Mutational analysis of a minibinder against an Actinomycetes transcriptional regulator

The target is a transcriptional regulator from Actinomycetes.

Target sequence: MSQRNTAITDQVTPPPSAGAPEIPDCPLREVLALIGDKWSAQVLVVLGDGPHRFTELERAIEGISRRMLTLSLRNLERNGLITRTVHPDAPPRVEYATTPLIDEIREPLEALAAWADQNRPAIAAARHAYDNRH

Starting binder sequence: SLSEEERKEYKFLGFALATVRMLRFQKYYKEELKKSGGKESKKLRKWYEKKKKDHKKTFKEIDQ

The two are predicted to dock like this:
């Protein structure tokens, strides 16, 4: 039995390029901010029903401006939560769709919420005890 | 009453949790459609329309 000299399983993350920071910025804050953003969250929910064009999104989200929609789509795409696809129709058709990445964050976020809910009495008790000492 | 910073933090958390919940309902709805060959039962349609209506109400409440 032989193995490749540089098995892919030996390296989970590509090494950073020369001159770049060794550890890239943590994406957690920005991804959570998008999911909790009034406009970006609504874009994600609408796209959860299937791919949409820009004007369809604008129509589906009450009160969103074109500027806000453009910014939301850009930030969501930049963070891998949606894709923008140009179909080679006549005329070309541009569609936005969610990626599987958004499904992957659901479980960790729900687990954190469940942890908080499960520990609500203990946290409340600790806060009460602290407030009584101070 | 909550400070402006606390209200912003609660809105952020509220939107995030509501969004995740609605996305789970959408996934369930699409999976049920797939099982039925794309045919939407009256029961499934009513259930999903209720979830969408509830989600919009929750978003409006958080946005206040």
């Amino acid at each position: 039995m032989s193995q490749r000299n540089t098995a892919i399983t030996d390296q989970v993350t590509p090494p950073p390029s020369a001159g770049a920071p060794e550890i890239p910025d943590c994406p957690l804050r920005e991804v959570l901010a998008l999911i909790g953003d009034k406009w970006s969250a609504q874009v994600l929910v609408v796209l959860g029903d299937g791919p949409h064009r820009f004007t369809e999104l604008e129509r589906a989200i009450e009160g969103i401006s074109r500027r806000m929609l453009t910014l939301s789509l850009r930030n969501l795409e930049r963070n891998g939560l949606i894709t923008r696809t140009v179909h080679p129709d006549a005329p070309p058709r541009v569609e936005y769709a969610t990626t599987p990445l958004i499904d992957e964050i659901r479980e960790p976020l729900e687990a954190l919420a469940a942890w908080a809910d499960q520990n609500r009495p203990a946290i409340a008790a600790a806060r009460h005890a602290y407030d009584n000492r101070h | 009453s909550l400070s402006e910073e606390e209200r912003k933090e609660y809105k952020f958390l509220g939107f995030a949790l509501a969004t995740v919940r609605m996305l789970r309902f959408q996934k369930y709805y699409k999976e049920e459609l797939k099982k039925s060959g794309g045919k939407e039962s009256k029961k499934l349609r009513k259930w999903y329309e209720k979830k969408k209506k509830d989600h919009k109400k929750t978003f409006k409440e958080i946005d206040q």

All structures and binding effects described here come from computation, not from measurement.

1. The starting design is the first reference. K52G and D63L alter its second helix, where K52 grazes target D49 and D63 forms a salt bridge with target K38. Predicted binding is essentially unchanged, and the reference stays. L63 still lies against K38, while binder R21 gains a salt bridge to target E110, so the charge pair at position 63 appears replaceable.

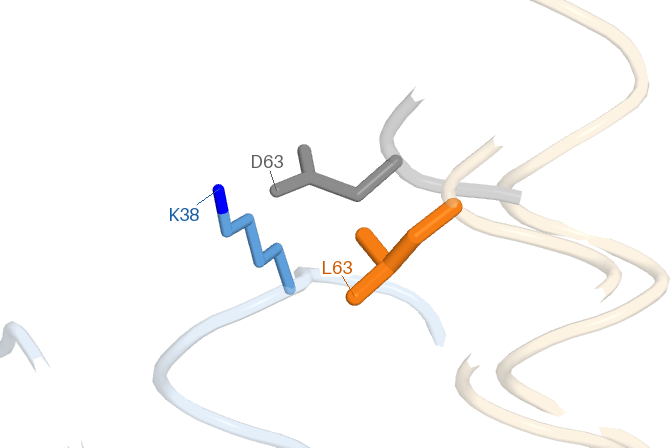
D63L beside target K38, with the old side chain in gray, the new one in orange and the target in blue. Here and below, any dashes link polar atoms that lie close in one sampled model; only those that persist from model to model count as bonds in the text.

2. F15N and T19V lie in the first helix, where F15 contacts target G36 and K38, and T19 contacts target I35 and A41. The predicted effect is neutral, and neither is kept. N15 hydrogen-bonds to the G36 backbone and V19 also reaches target L44 and V45, gains perhaps offset by the loss of binder D63's salt bridge.

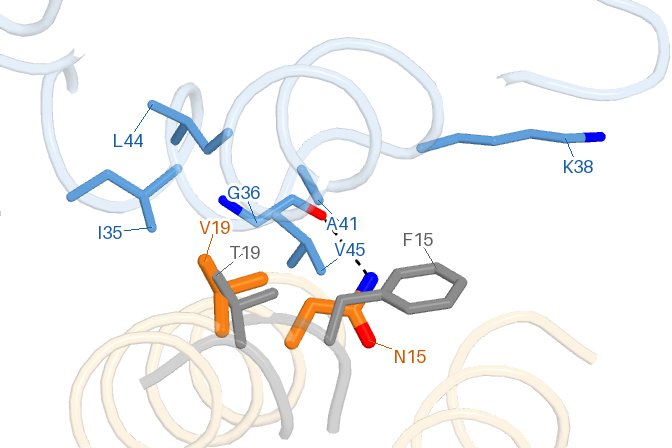
T19V and F15N among target I35, G36, K38, A41, L44 and V45.

3. K11Q changes a residue with no stable target contact, and Q26D one that hydrogen-bonds to target D49 and the V45 backbone. The candidate is predicted to bind worse and cannot be placed reliably. Aspartate may be too short for those bonds, and D49 may repel it.

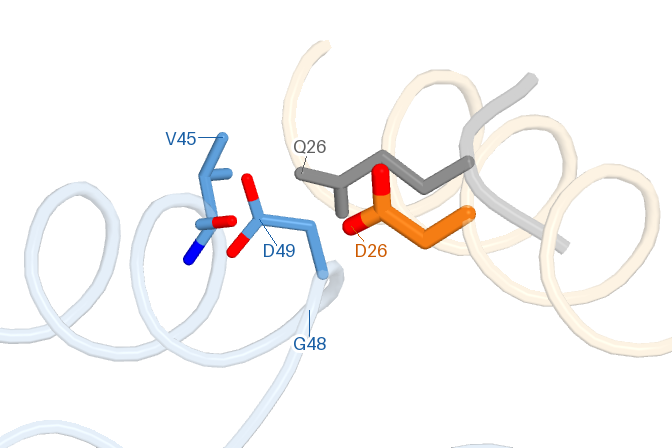
Q26D with target V45, G48 and D49.

4. F15Q replaces the ring beside target G36 and K38, while V20D replaces a valine resting against target R106, L109 and E110. The pair is computed to be unfavorable. No dependable binding mode emerges, but burying a carboxylate beside L109 and E110 is a plausible cost.

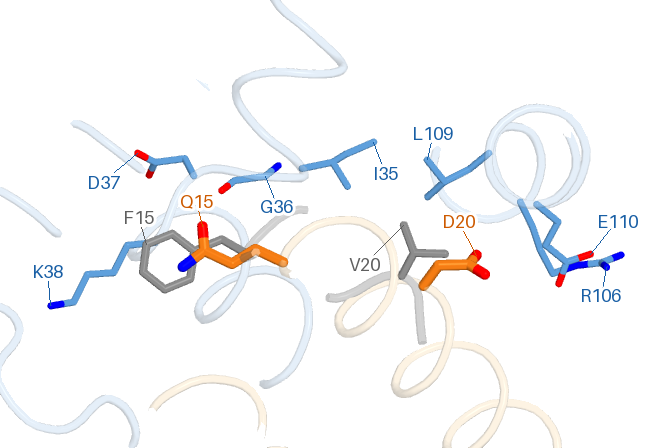
V20D and F15Q with target G36, K38, R106, L109 and E110.

5. L23F and H55E alter contacts with target I102 and V45, respectively. The modelled interface holds level, leaving the reference in place. F23 additionally reaches target L44 and R106, but binder V20 and R24 lose contact with R106, and E55 only brushes V45. Packing seems to be redistributed without net gain.

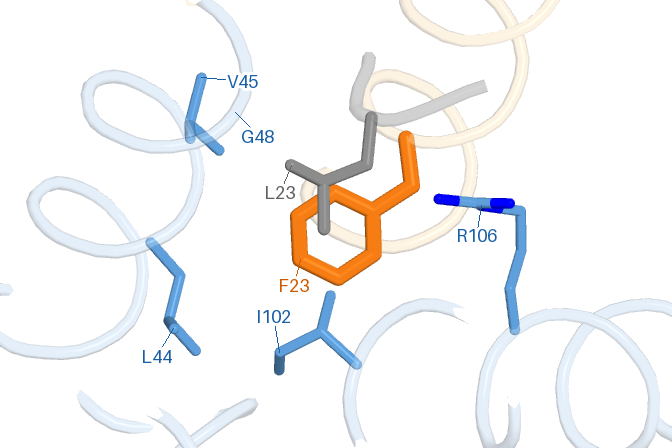
L23F near target L44, I102 and R106.

6. This candidate combines T19V, beside target I35 and A41, with L23F, beside target I102. Binding is predicted to stay about the same, and the pair is set aside. V19 adds target V45, while F23 again takes over target R106 from binder V20 and R24, suggesting a similar trade.

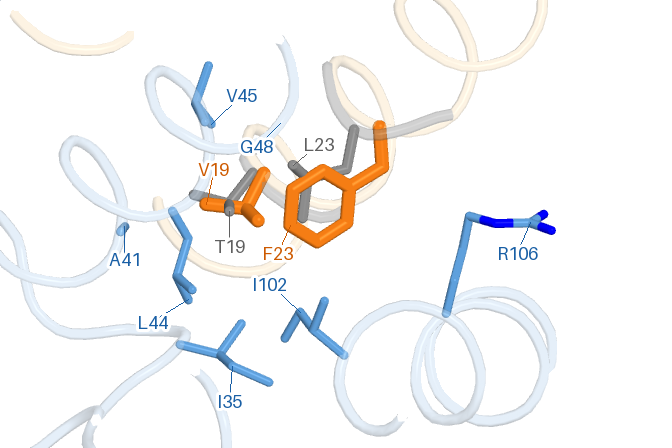
L23F and T19V among target I35, A41, L44, V45, I102 and R106.

7. V20R changes the valine facing target R106, L109 and E110, and D63Y changes the partner of target K38. The predicted effect is negative, and the binder's placement becomes uncertain. Since position 63 tolerates leucine, the likelier cause is a long, positive arginine crowded against R106.

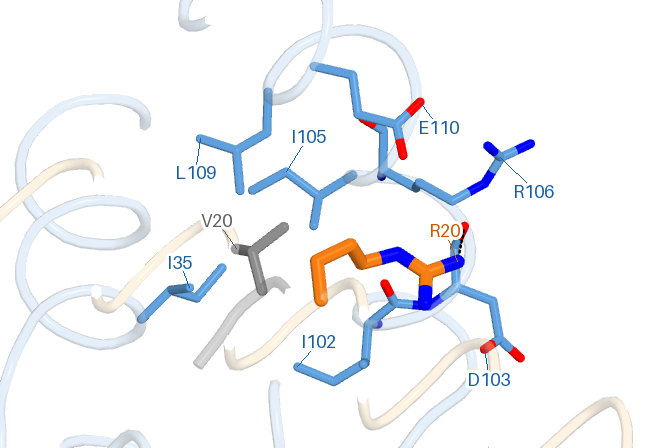
V20R with target I35, R106, L109 and E110.

8. A16Q replaces an alanine set against target I35, and K52E reverses a charge near target D49. Together they are predicted to weaken binding. The model settles on no clear arrangement; glutamine may not fit the alanine's space, and D49 may repel the glutamate.

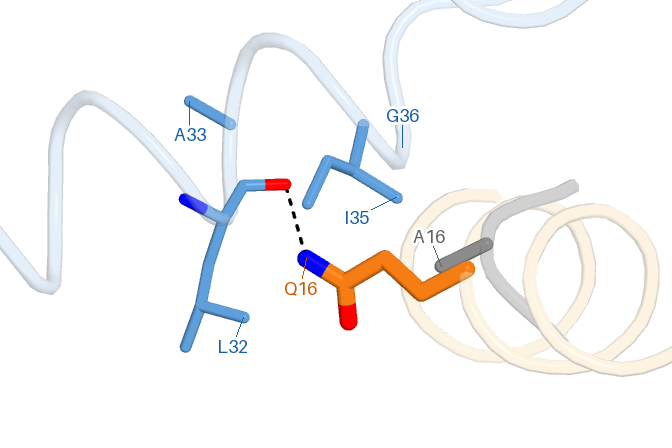
A16Q beside target L32, A33, I35 and G36.

9. A16S alters the same contact with target I35, and F59H alters a second-helix ring lying on target A41 and Q42. The computed effect is negligible, so neither is retained. S16 skims target L32, I35 and G36, and H59 meets target K38 and Q42. Roughly preserving size and shape may explain the tolerance.

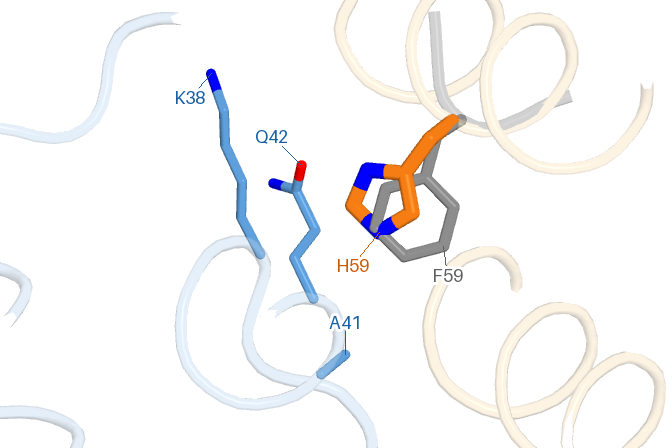
F59H with target K38, A41 and Q42.

10. M22W enlarges a residue touching target V45, while Q26R replaces the hydrogen-bond partner of target V45 and D49. Predicted binding is comparable, and the reference stands. The binder shifts, with R26 bonding to target T98 and the G48 backbone and pairing with target D103. These links may compensate for those lost.

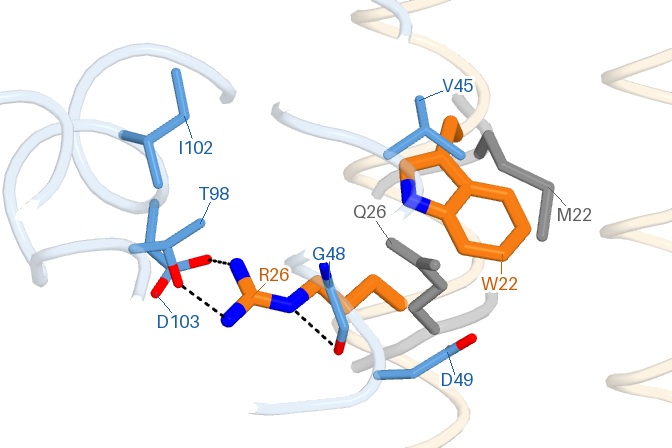
Q26R and M22W among target V45, G48, D49, T98 and D103.

11. L23M changes the contact with target I102, and F25P changes a first-helix residue with no lasting target contact. The modelled interface improves, and this candidate becomes the reference. M23 spans target I102 and R106, and binder R21 pairs with target E110. Flexible methionine may suit this surface, or proline may adjust the helix; their contributions cannot be separated.

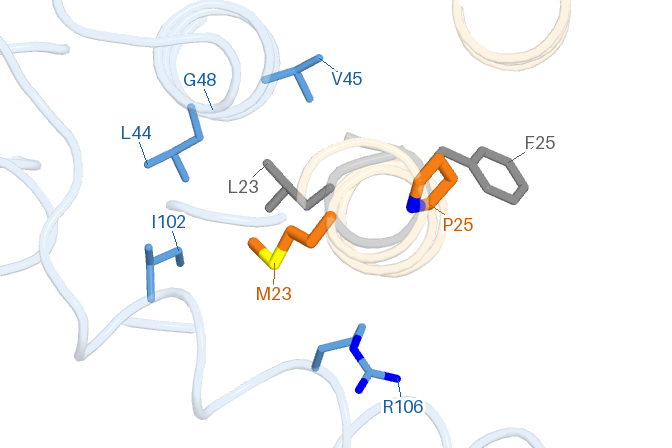
L23M and F25P with target L44, V45, I102 and R106.

12. F12N replaces a ring covering target L32, A33 and G36, and T19V replaces a threonine now touching target I35 and V45. The candidate is predicted to bind better, and both mutations are carried forward. N12 retains A33 and G36, and V19 contacts target A41 and V45. Binder L13 takes over L32, while binder E9 pairs with target R29. Valine suits its nonpolar neighbors, but earlier pairs containing it are neutral, so F12N or the new background probably matters.

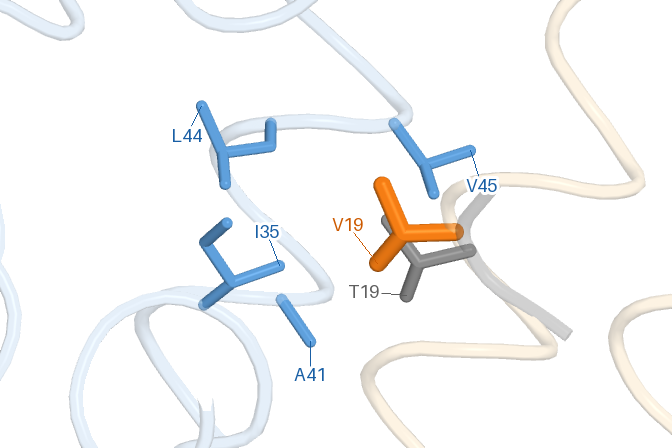
T19V among target I35, A41, L44 and V45.

13. K30R and Y48I alter residues that hydrogen-bond to the target's G48 backbone and D49, respectively. The predicted effect is strongly negative. Both bonds disappear, although I48 still touches D49, and the binder shifts, losing contacts with target L32, A33 and L109. The two bonds may help hold it in register.

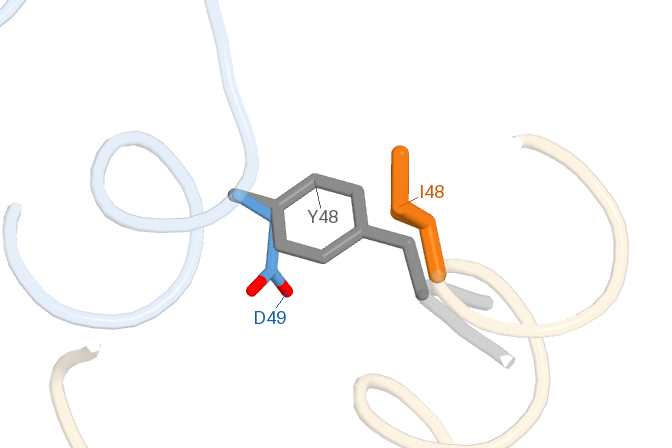
Y48I beside target D49, with the reference binder superimposed on the candidate's pose.

14. F15N replaces the ring against target G36 and K38, while E32Q neutralizes a binder residue with no stable target contact. The pair is computed to be favorable and enters the reference. N15 hydrogen-bonds to the G36 backbone, binder F59 trades target K38 for V45, and binder K60 pairs with target E62. The backbone bond plausibly helps, though it brings no net gain in candidate 2, and E32Q may contribute.

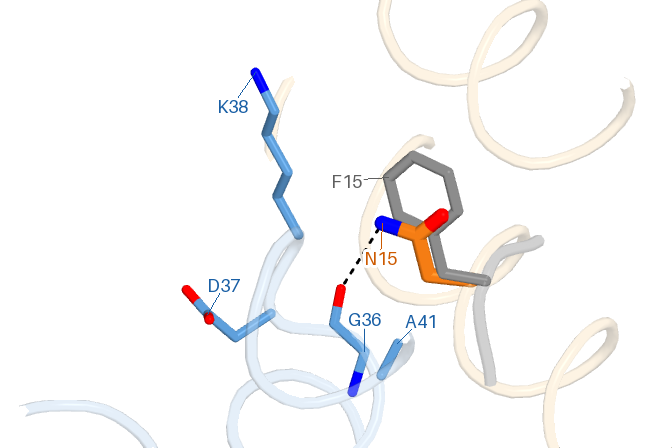
F15N with target G36, D37, K38 and A41.

15. A16V enlarges the alanine facing target I35, and D63P replaces the salt-bridge partner of target K38. The modelled interface deteriorates sharply. V16 adds target L32, but binder V19 loses I35, binder V20 loses target E110, and P63 disengages. Branched valine may wedge the first helix away, while proline may disturb the end of the second.

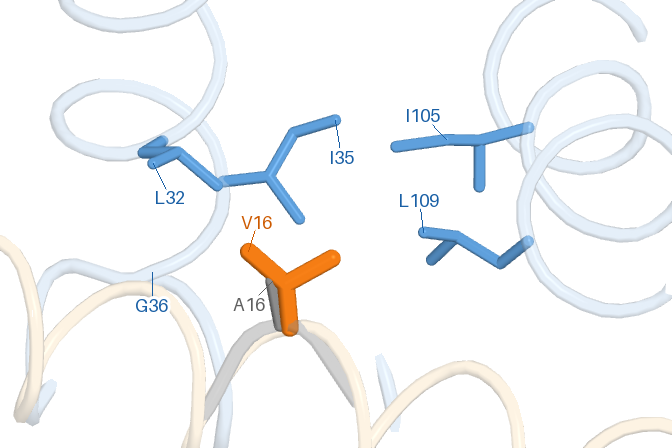
A16V among target L32, I35, G36, I105 and L109.

16. L17D replaces a leucine touching target L109, and F59D a ring spanning target A41, Q42 and V45. This candidate is predicted to bind far worse. Its position on the target is unresolved, probably because two largely hydrophobic contacts give way to charges that are costly to remove from water.

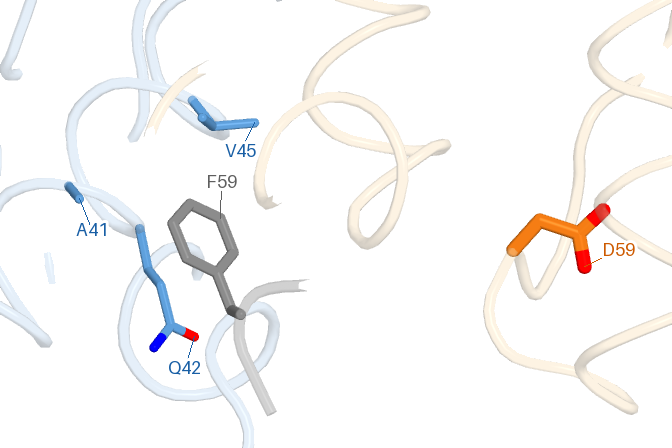
F59D, superimposed on the reference pose, with target A41, Q42 and V45.

17. A16I changes the contact with target I35, and K30E reverses the charge beside target G48 and D49. They are predicted to weaken binding greatly. I16 also meets target L32 and G36, but the binder shifts, E30 disengages, and binder L13 and L17 lose their contacts with target L32 and L109. Crowding at position 16 and repulsion from D49 are both plausible.

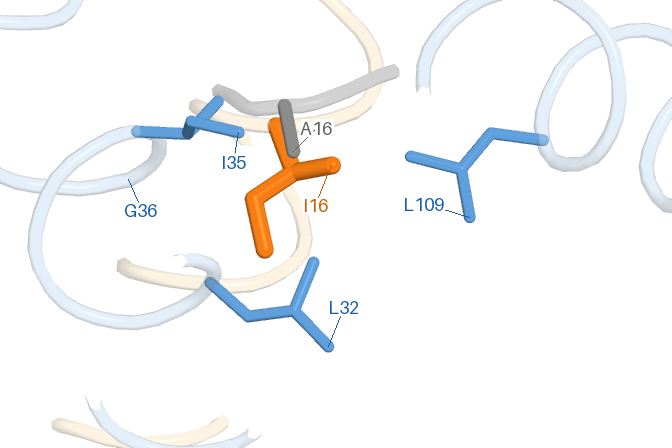
A16I with target L32, I35, G36 and L109.

18. V19I extends a side chain nestled among target I35, A41 and V45, and K56E changes one that grazes target A60. The computed effect is unfavorable. I19 keeps its neighbors and adds target L44, while E56 makes no stable contact, so the contacts do not explain the decline. Crowding or the charge reversal could be responsible.

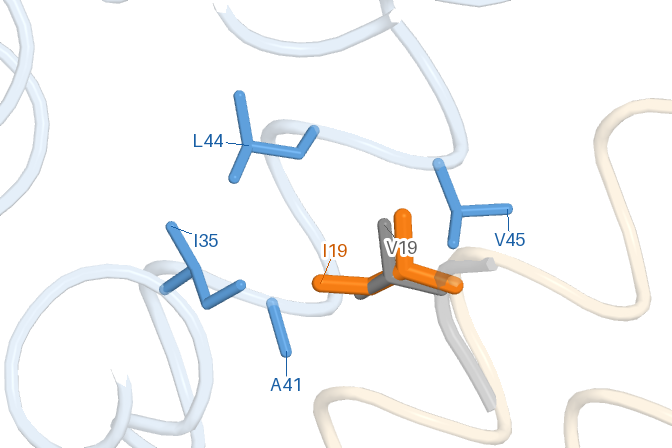
V19I among target I35, A41, L44 and V45.

19. A18T alters a first-helix residue with no persistent target contact, and H55T a second-helix residue touching target V45. The predicted effect is positive, and both are kept. T55 still touches V45 and T18 remains unengaged, leaving no evident explanation in the contacts.

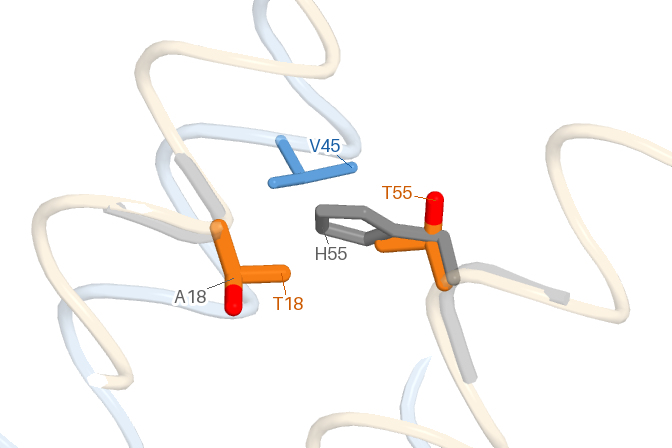
H55T and A18T with target V45.

Candidate 19 is the best design overall and is predicted to bind far better than the start. It carries F12N, F15N, A18T, T19V, L23M, F25P, E32Q and H55T.

Final binder sequence: SLSEEERKEYKNLGNALTVVRMMRPQKYYKEQLKKSGGKESKKLRKWYEKKKKDTKKTFKEIDQ

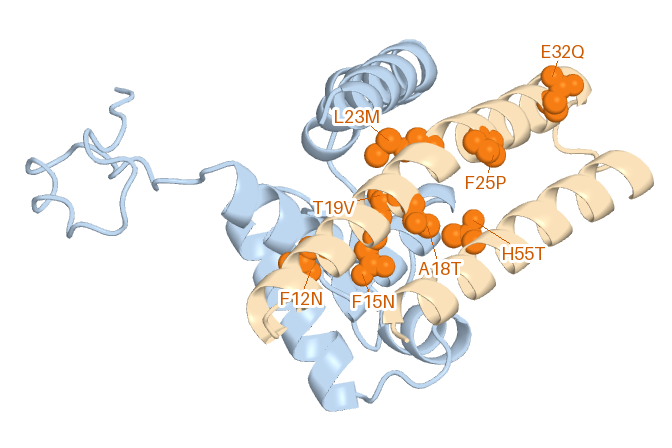
The final complex, with the target in pale blue, the binder in pale orange and side chains that differ from the start as orange spheres.

The predictions favor a first helix that presents modestly sized nonpolar side chains to the target's helices. Binder L13, A16 and L17 meet target L32, I35 and L109, respectively. Binder V19 sits among target I35, A41 and V45, while binder V20 and M23 cover the target's I102 to E110 stretch. Near target G36, asparagines serve at binder positions 12 and 15, the latter bonding to the backbone. The second helix supplies T55 against target V45 and a ring at position 59 over target A41, Q42 and V45.

Polar contacts frame this core. Binder Q26, K30 and Y48 hydrogen-bond around target V45, G48 and D49. Binder E9, R24, K60 and D63 form salt bridges with target R29, E110, E62 and K38, respectively, although the last appears dispensable.

Because the mutations come in pairs, conclusions about single positions remain inferences. Within that limit, the predictions favor keeping binder position 16 as small as alanine or serine and preserving K30 and Y48. They also favor avoiding charge at positions 17, 20 and 59, and avoiding acidic residues at positions 26 and 30, beside target D49.